# Changing a nanobody's interface with YfcL

The target is the YfcL protein of Catenovulum agarivorans: MADAQAYLDKIESKLDQLNETCSDDMLFVIGYLRGHIMLSAGYLEMDGQFEIEAINQATEASLNKAIEAGELEEQDQKYVWDLWAELTQL

The starting nanobody, numbered sequentially like the target: QVQLVESGGGVVQAGGSLRLSCAASGSIYRIDLMAWYRQAPGNVRRLVAAIDAETGKTNYEDSVRGRFTISRDNAENTVSLQMNSLKPEDTAIYYCNVIFKPPGLPGFFFSWGQGTQVTVSS

Predicted structure:
């Protein structure tokens, strides 16, 4: 995994593709996950730790904290984690 | 919806200075990160400078460190990039990026500006 920006570009492209064909429920899930990814990557870039593994770990930590705080219903939690699993295999 | 408007681009001689500005407007509860990216022809968009809106912590691409200064005005939701000692290699379209939280919604959103051209002639 050589280039974290290329990795994020692939994720963004996949999310954009999914936005075109998804249900209304998935529009929320896509946007929610996109926000967590981009914020986590942004802070890592600021800290000089802009690498794929770090982005994935920070994103998972960010999601776990938000879910623990009660931000998502169980159905949306499942959708978010399923989508995240798909994105990390790009 | 949040709109970003960049200004301050243009054509300048090598060694000169420009100041870019980006004003965010719309439904914003809190801005988390503000940044400037640039894209030269045939290249991907890359970070130039970023600032944490809460702490003021900054980071810069190595090639601009010491020449460019990012700053923010939280009262006006504005981020600026002072560009000094400009070089032909700084020629690019510069994009403002903001990561923010809108009122009453979970999660984070982000927006890109339209881009402003900076051209540095030798």
């Amino acid at each position: 995994m050589a280039d974290a920006q290329a990795y994020l570009d692939k994720i963004e492209s996949k999310l954009d593709q999914l936005n075109e064909t998804c249900s209304d429920d998935m529009l929320f899930v896509i946007g929610y996950l996109r926000g967590h990814i981009m914020l986590s990557a942004g802070y890592l870039e600021m800290d000089g730790q802009f690498e794929i593994e770090a982005i994935n770990q920070a994103t998972e930590a960010s999601l776990n904290k938000a879910i623990e705080a009660g931000e998502l219903e169980e159905q949306d939690q499942k959708y978010v984690w399923d989508l995240w699993a798909e994105l990390t295999q790009l | 919806q949040v709109q970003l408007v960049e200004s301050g681009g243009g054509v300048v001689q090598a060694g000169g200075s420009l100041r870019l500005s980006c004003a965010a407007s719309g439904s914003i509860y809190r801005i988390d990160l503000m940044a400037w990216y640039r894209q030269a022809p045939g290249n991907v968009r890359r970070l130039v400078a970023a600032i944490d809106a809460e702490t003021g912590k900054t980071n810069y691409e190595d090639s601009v460190r010491g020449r460019f200064t990012i700053s923010r005005d939280n009262a006006e939701n504005t981020v600026s990039l002072q560009m000094n000692s400009l070089k032909p290699e700084d020629t690019a379209i510069y994009y403002c990026n903001v990561i923010f939280k809108p009122p009453g919604l979970p999660g984070f959103f982000f927006s890109w500006g339209q881009g402003t051209q900076v051209t540095v002639s030798s």

All structures and binding effects here are computed predictions, and none should be read as an experimental finding.

## The CDR3 contacts

The first mutant changes the binder by P106R, and the prediction is weaker binding than the starting design, our reference. In CDR3, P106 rests against the target's F28, Y32 and E71. Arginine might seem a partner for that glutamate, but the mutant has no reliably modelled pose. A long, flexible side chain probably replaces a compact ring poorly beside two aromatics.

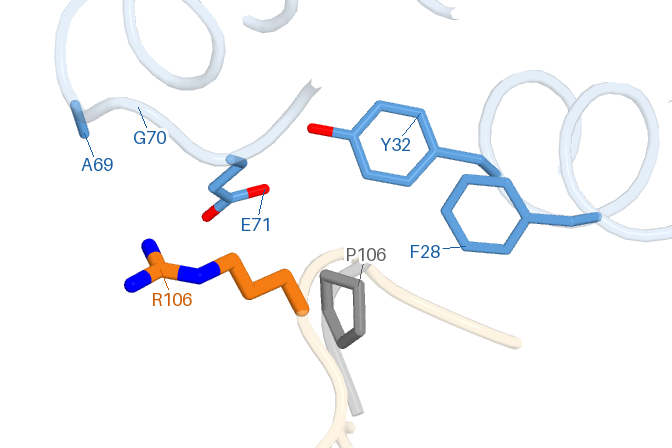
P106R beside the target's F28, Y32 and E71, with the old side chain gray, the new one orange and target residues blue. Only one of the repeated predictions is pictured each time, with dashes for its possible hydrogen bonds; a bond that most other predictions lack is treated as absent in the text.

F110Y, further along CDR3, has an essentially neutral influence on predicted binding. The tyrosine keeps the phenylalanine's packing against the target's R34 and M38 and adds hydrogen bonds to E12 and R34. Those bonds may only repay the cost of taking a hydroxyl out of water. The reference keeps F110.

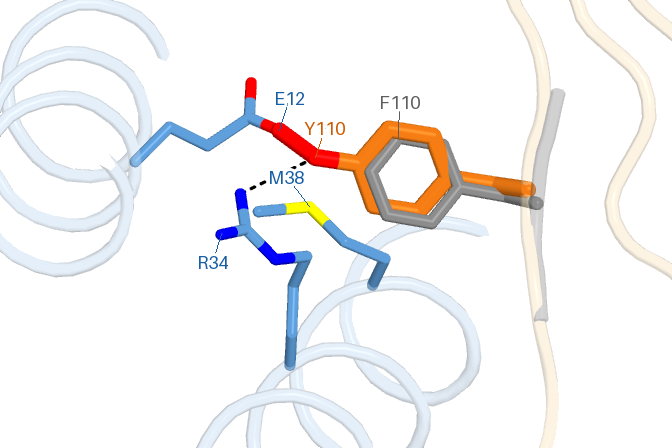
F110Y with the target's E12, R34 and M38.

## CDR2 and the M46 patch

D52G renders the binder less sticky toward the target in the model. In the reference, this CDR2 aspartate lies against the target's M46. Glycine removes the side chain and frees the backbone, either of which could matter, but the mutant's placement is too uncertain to say.

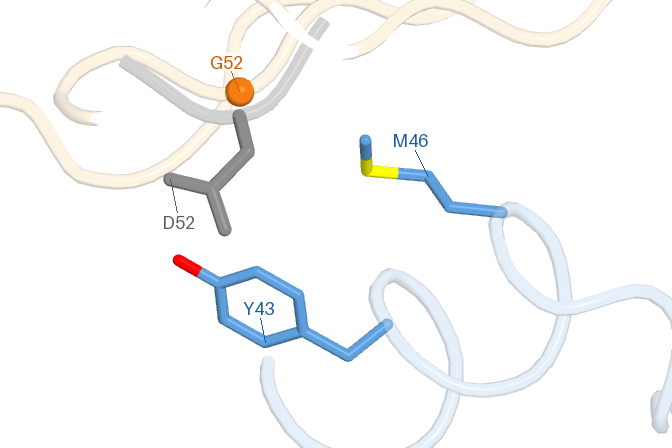
D52G near the target's Y43 and M46.

Binding after D52L + F110W is predicted to be much weaker. Both changes put larger, hydrophobic side chains at existing contacts, one by the target's M46 and the other by R34 and M38. Crowding is plausible, but with no trustworthy pose and two changes at once, we cannot assign the blame.

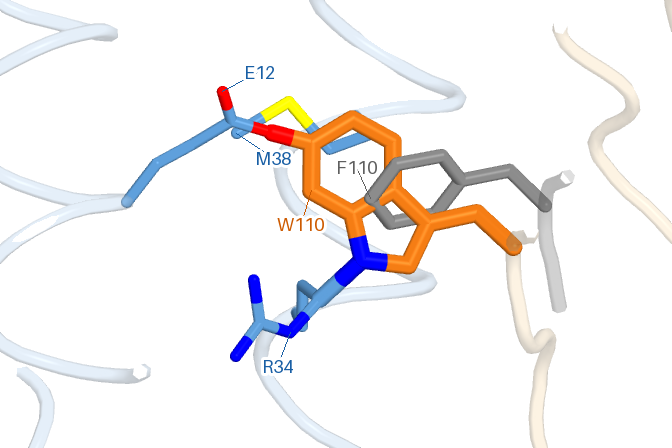
F110W, one change of the pair, with the target's E12, R34 and M38.

I51V, placed in the reference, leaves predicted binding about where it was. This CDR2 residue only grazes the target's M46, as isoleucine or as valine, so there is little interface to lose with a methyl group. I51 stays.

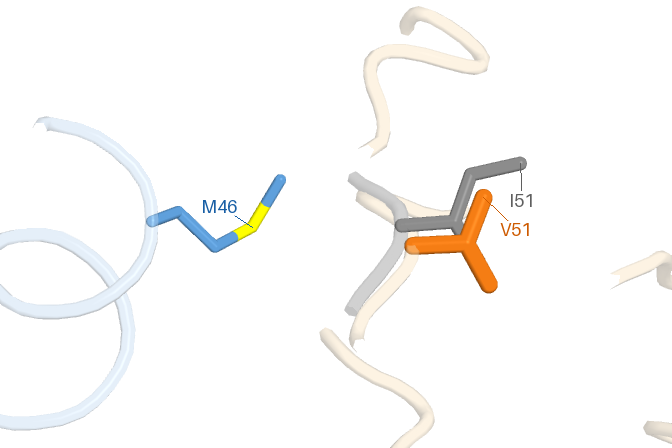
I51V and the target's M46.

## CDR3 against F28, Y32 and H36

For the P106N mutant, the computed verdict is detrimental. Asparagine is much nearer proline's size than arginine is, yet the complex again cannot be placed reliably. Both replacements are polar and both release the backbone, which suggests that proline's nonpolar ring or its rigidity is what suits the target's F28 and Y32.

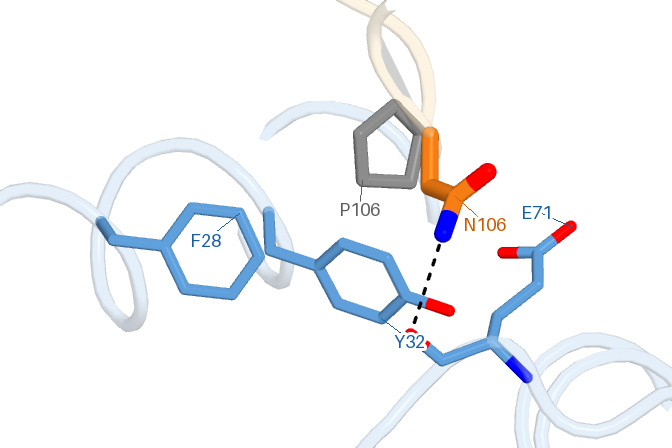
P106N with the target's F28, Y32 and E71.

The binder is next changed by G107R, and predicted binding is impaired. The CDR3 glycine makes only glancing contact with the target's Y32, H36 and E71. A nearby acid is again no guarantee that arginine will help, and the model offers no dependable arrangement to inspect.

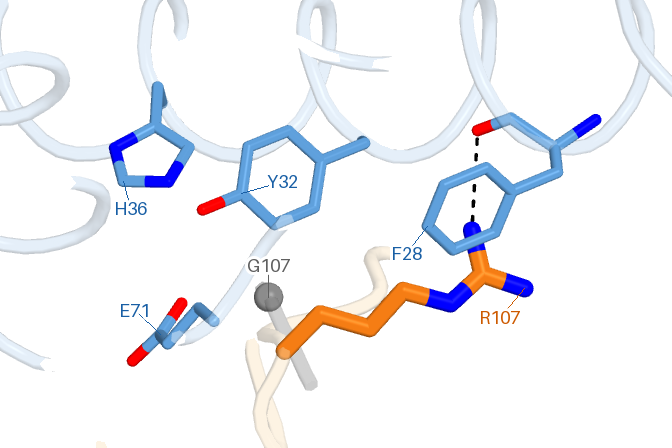
G107R among the target's F28, Y32, H36 and E71.

G107E, at the same spot, disfavors binding in the prediction and also leaves the pose unsettled. Since both charges do poorly, the sign is unlikely to be the main issue. The loop may need glycine's backbone freedom, or there may be no room for a long side chain.

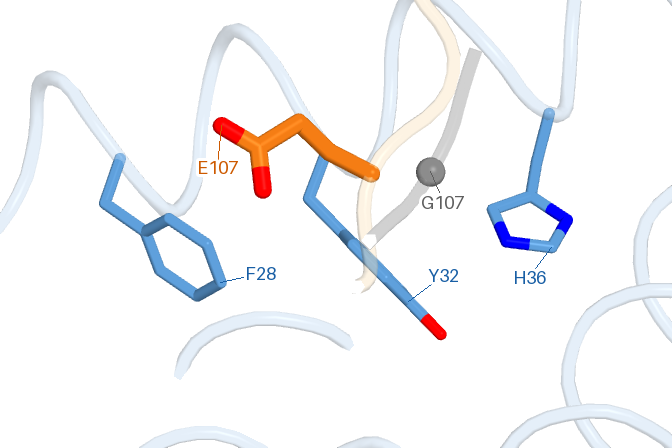
G107E beside the target's F28, Y32 and H36.

## Around L39, Y43 and M46

D52Y is predicted to make the binder far less sticky. An aromatic ring can pack well on methionine, but here it replaces a short side chain already touching the target's M46. Its bulk may be hard to accommodate, though no convincing pose emerges to confirm that.

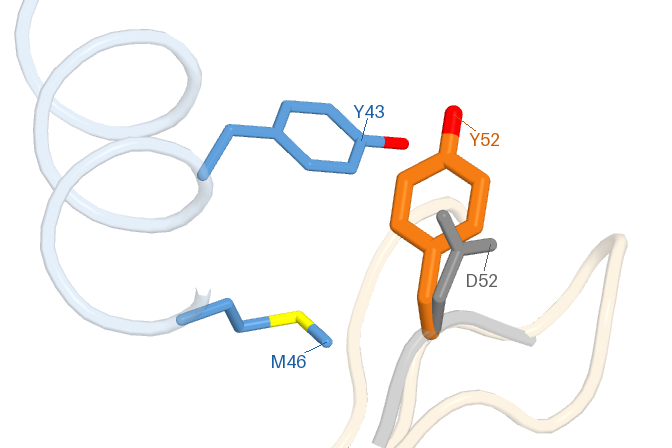
D52Y laid onto the earlier design's pose, with the target's Y43 and M46.

With D32I + F108M, modelled binding is weaker. The binder's D32, in CDR1, just brushes the target's L39 and Y43, while F108 in CDR3 lies across G35, H36 and L39. The pair adds a branched hydrophobe and trades a flat ring for a flexible chain. The resulting geometry is uncertain, and either change could be responsible.

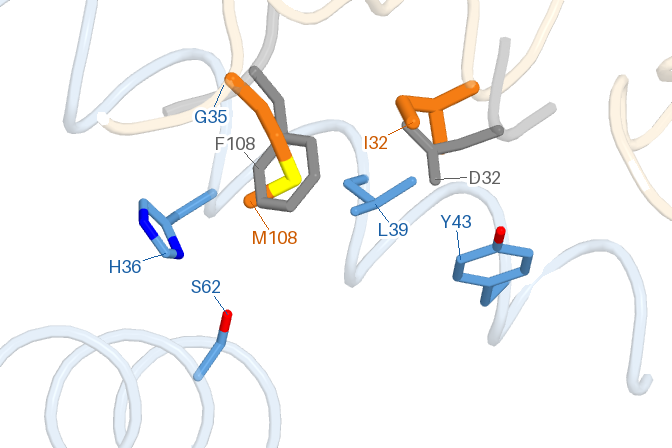
D32I + F108M with the target's G35, H36, L39 and Y43.

Putting L33F + N59S into the reference shifts predicted binding unfavorably. L33 in CDR1 fits against the target's L39, G42 and Y43, and N59 in CDR2 touches M46 and hydrogen bonds to the backbone of E45. Phenylalanine may be too large and serine too short, but without a credible pose these remain guesses.

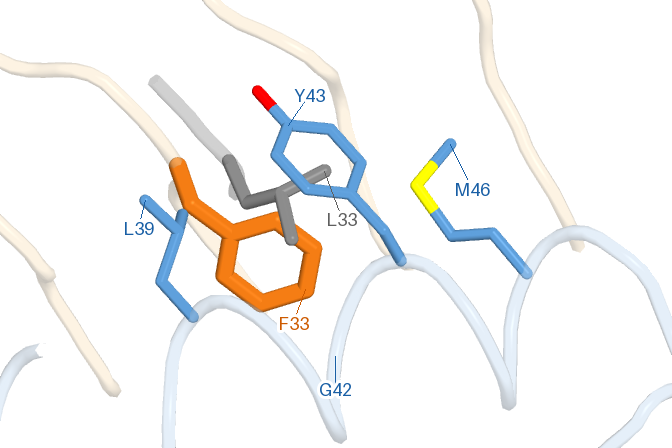
L33F, one change of the pair, against the target's L39, G42, Y43 and M46.

The I51F + F108P mutant comes out as inconsequential for predicted binding. F51 still only skims the target's M46, and P108 covers the same G35, H36 and L39 as the phenylalanine did. The binder's D52 loses its packing on M46. An aromatic at 108 thus appears dispensable, at least in this pairing, and the reference is unchanged.

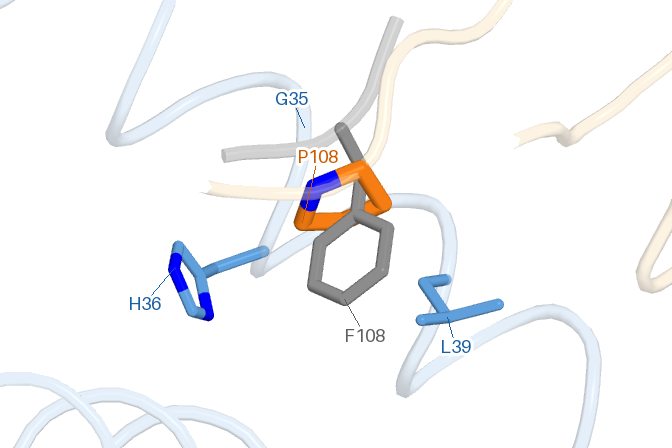
F108P, one change of the pair, over the target's G35, H36 and L39.

Changing the binder by D52V impairs predicted binding, again without a well-defined pose. Valine is close to aspartate in size, so bulk cannot be the whole story. Smaller, similar and larger replacements all do poorly, although the previous mutant gives up the contact with the target's M46 at no net cost. I suspect the carboxylate helps hold CDR2 in shape, which the contacts cannot establish.

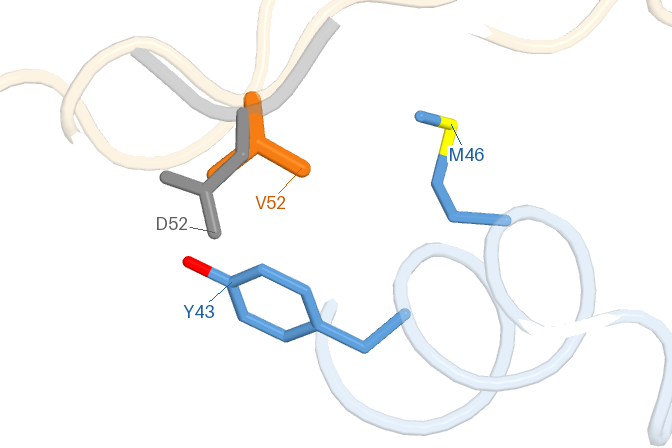
D52V near the target's Y43 and M46.

A50I + K57N, both in CDR2, favors binding in the model, and this mutant becomes the reference. A50 touches the target's M46, whereas I50 reaches G42 as well. A glycine in a helix leaves a hollow that a branched hydrophobe could fill. Meanwhile N57 gives up the lysine's salt bridge to the target's D47 and most of its contact with M46, and the binder's D52 also comes off M46. The pair gains despite these losses, though this mutant alone cannot divide the credit.

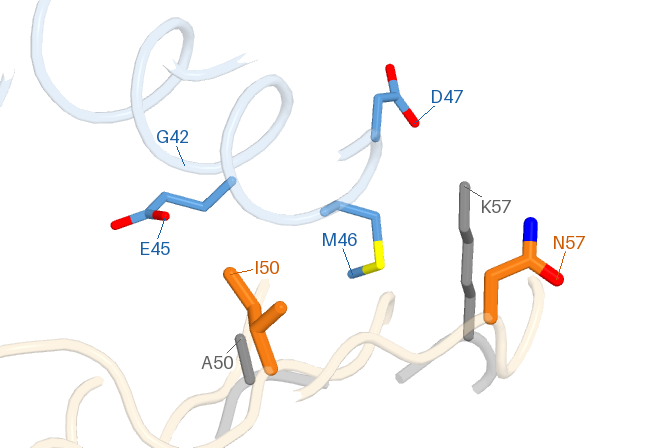
A50I + K57N with the target's G42, E45, M46 and D47.

## CDR3 beside R34 and E12

F110E makes the binder stickier in the prediction and is carried forward. Glutamate keeps the packing on the target's R34 and M38, and its charge may complement the arginine, although no salt bridge is seen and the target's like-charged E12 is close. Elsewhere, the binder's F109 now packs against G31 and D52 returns to M46. Some of the benefit may therefore come from the loops resettling.

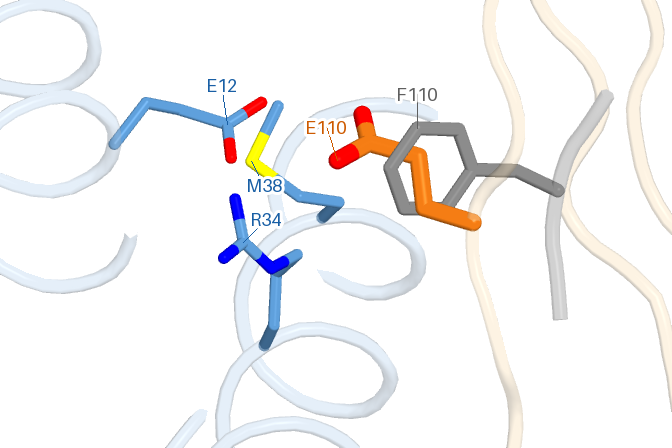
F110E with the target's E12, R34 and M38.

## CDR1 and CDR2 along the G42 helix

After D32A, binding is predicted to be stronger, and the change joins the reference. The aspartate only grazes the target's L39, and alanine lightly touches both L39 and Y43. The binder's F108 loses its packing on G35 and H36, so the contacts do not explain the gain well. Removing a charge beside a nonpolar patch may help. Isoleucine also removed it in a mutant that fared worse, but it is bulkier and came with F108M.

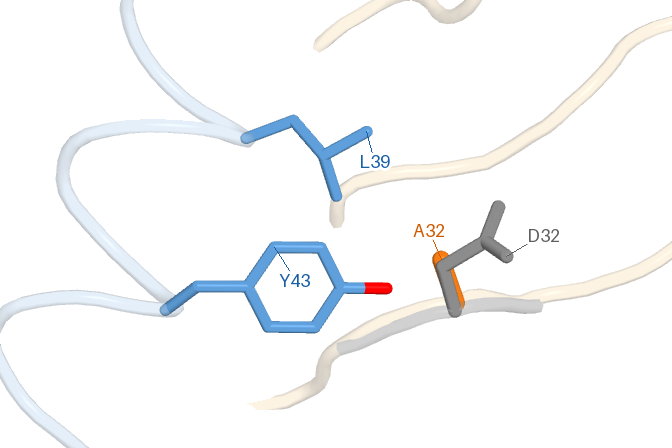
D32A near the target's L39 and Y43.

L33Y + N57K, introduced into this reference, moves predicted binding in the unfavorable direction. Y33 keeps the target's L39 and G42, trades Y43 for M46 and hydrogen bonds to the backbone of M38. K57 recovers its packing on M46 and its salt bridge to D47, while the binder's F109 loses the target's Y32. The added polar bonds do not make a better design. Both mutants with an aromatic at 33 do worse, which hints at a size limit, but each carries a second change.

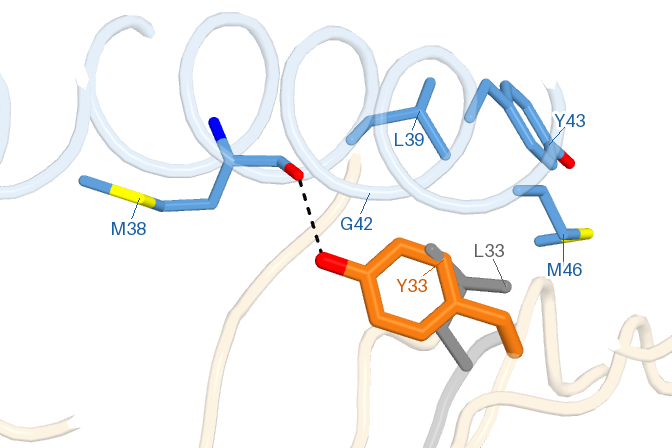
L33Y, one change of the pair, with the target's M38, L39, G42, Y43 and M46.

For the reversion I50A, the modelled effect is detrimental. Alanine no longer reaches the target's G42 and makes only slight contact with M46. This isolates one half of the earlier CDR2 pair and shows that isoleucine contributes in its own right, probably by filling the space over G42. I50 stays.

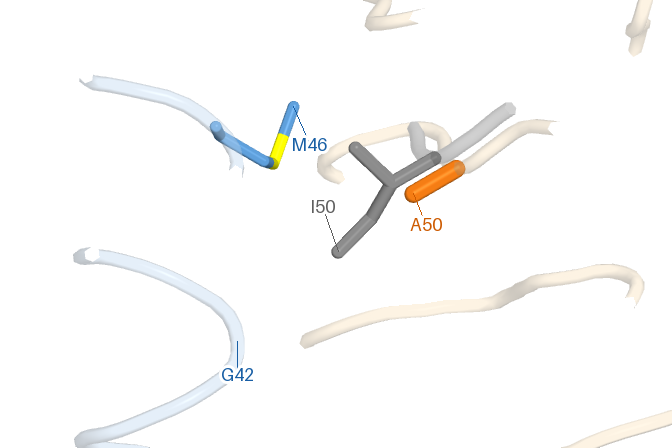
I50A with the target's G42 and M46.

## Position 110 and its CDR3 neighbor

The binder is changed by E110D, and what follows is a loss in predicted binding. Aspartate has the same charge, still packs on the target's R34 and M38, and still lies near E12. The difference appears next door, where the binder's F109 loses the target's F28 and Y32. Negative charge alone is not enough, and glutamate's extra methylene may let the loop sit so that F109 meets those rings.

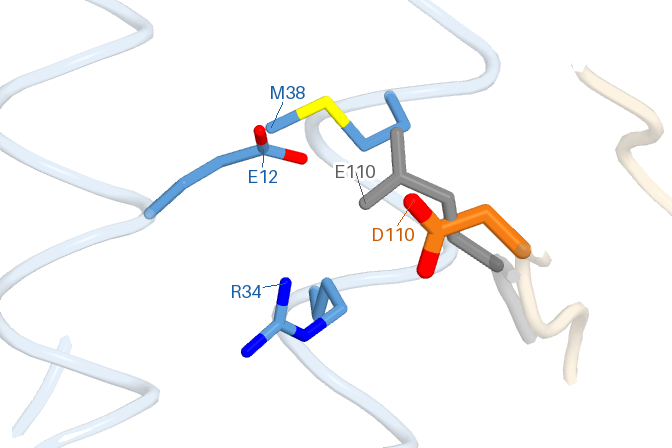
E110D with the target's E12, R34 and M38.

## What YfcL wants from a binder

The best design carries D32A + A50I + K57N + F110E. It is predicted to bind far better than the start, with moderate confidence in its modelled interface.

Its sequence is: QVQLVESGGGVVQAGGSLRLSCAASGSIYRIALMAWYRQAPGNVRRLVAIIDAETGNTNYEDSVRGRFTISRDNAENTVSLQMNSLKPEDTAIYYCNVIFKPPGLPGFFESWGQGTQVTVSS

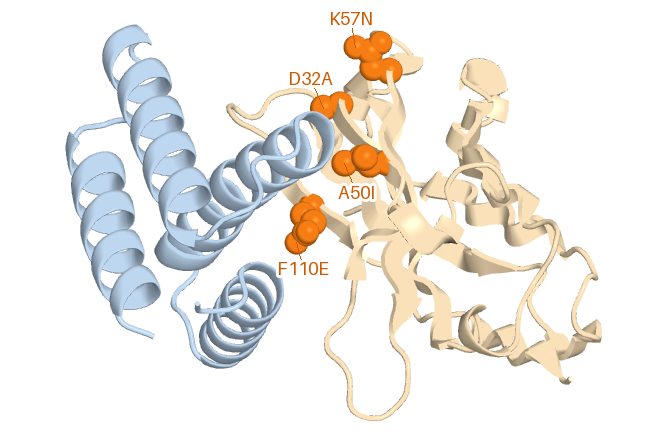
The whole final complex, with the target pale blue, the binder pale orange and the side chains that differ from the start as orange spheres.

The predictions favor close, mostly nonpolar packing along the target's helical surface from F28 to M46. At one end, the binder's I50 covers G42 and M46, where a branched hydrophobe does better than alanine, and N59 hydrogen bonds to the backbone of E45 and M46. In the middle, the binder's L33, I99 and F108 gather around L39. At the other end, its P106 and F109 meet the target's F28 and Y32.

The framework adds contacts that no mutant tests. The binder's R46 forms a salt bridge with D3, W112 hydrogen bonds to E12, and V44 and L47 lie against Q5 and E45, respectively.

Within the binder's loops, the predictions favor alanine over aspartate at 32, and glutamate at 110 over phenylalanine or the shorter aspartate. Position 51 appears tolerant, and the salt bridge from 57 can be spared. They favor keeping D52, P106 and G107, where every replacement tried does worse, and more tentatively leucine over an aromatic at 33. They give little reason to add bulk or chase extra hydrogen bonds and charge pairs, since fit and loop shape seem to count for more on this surface.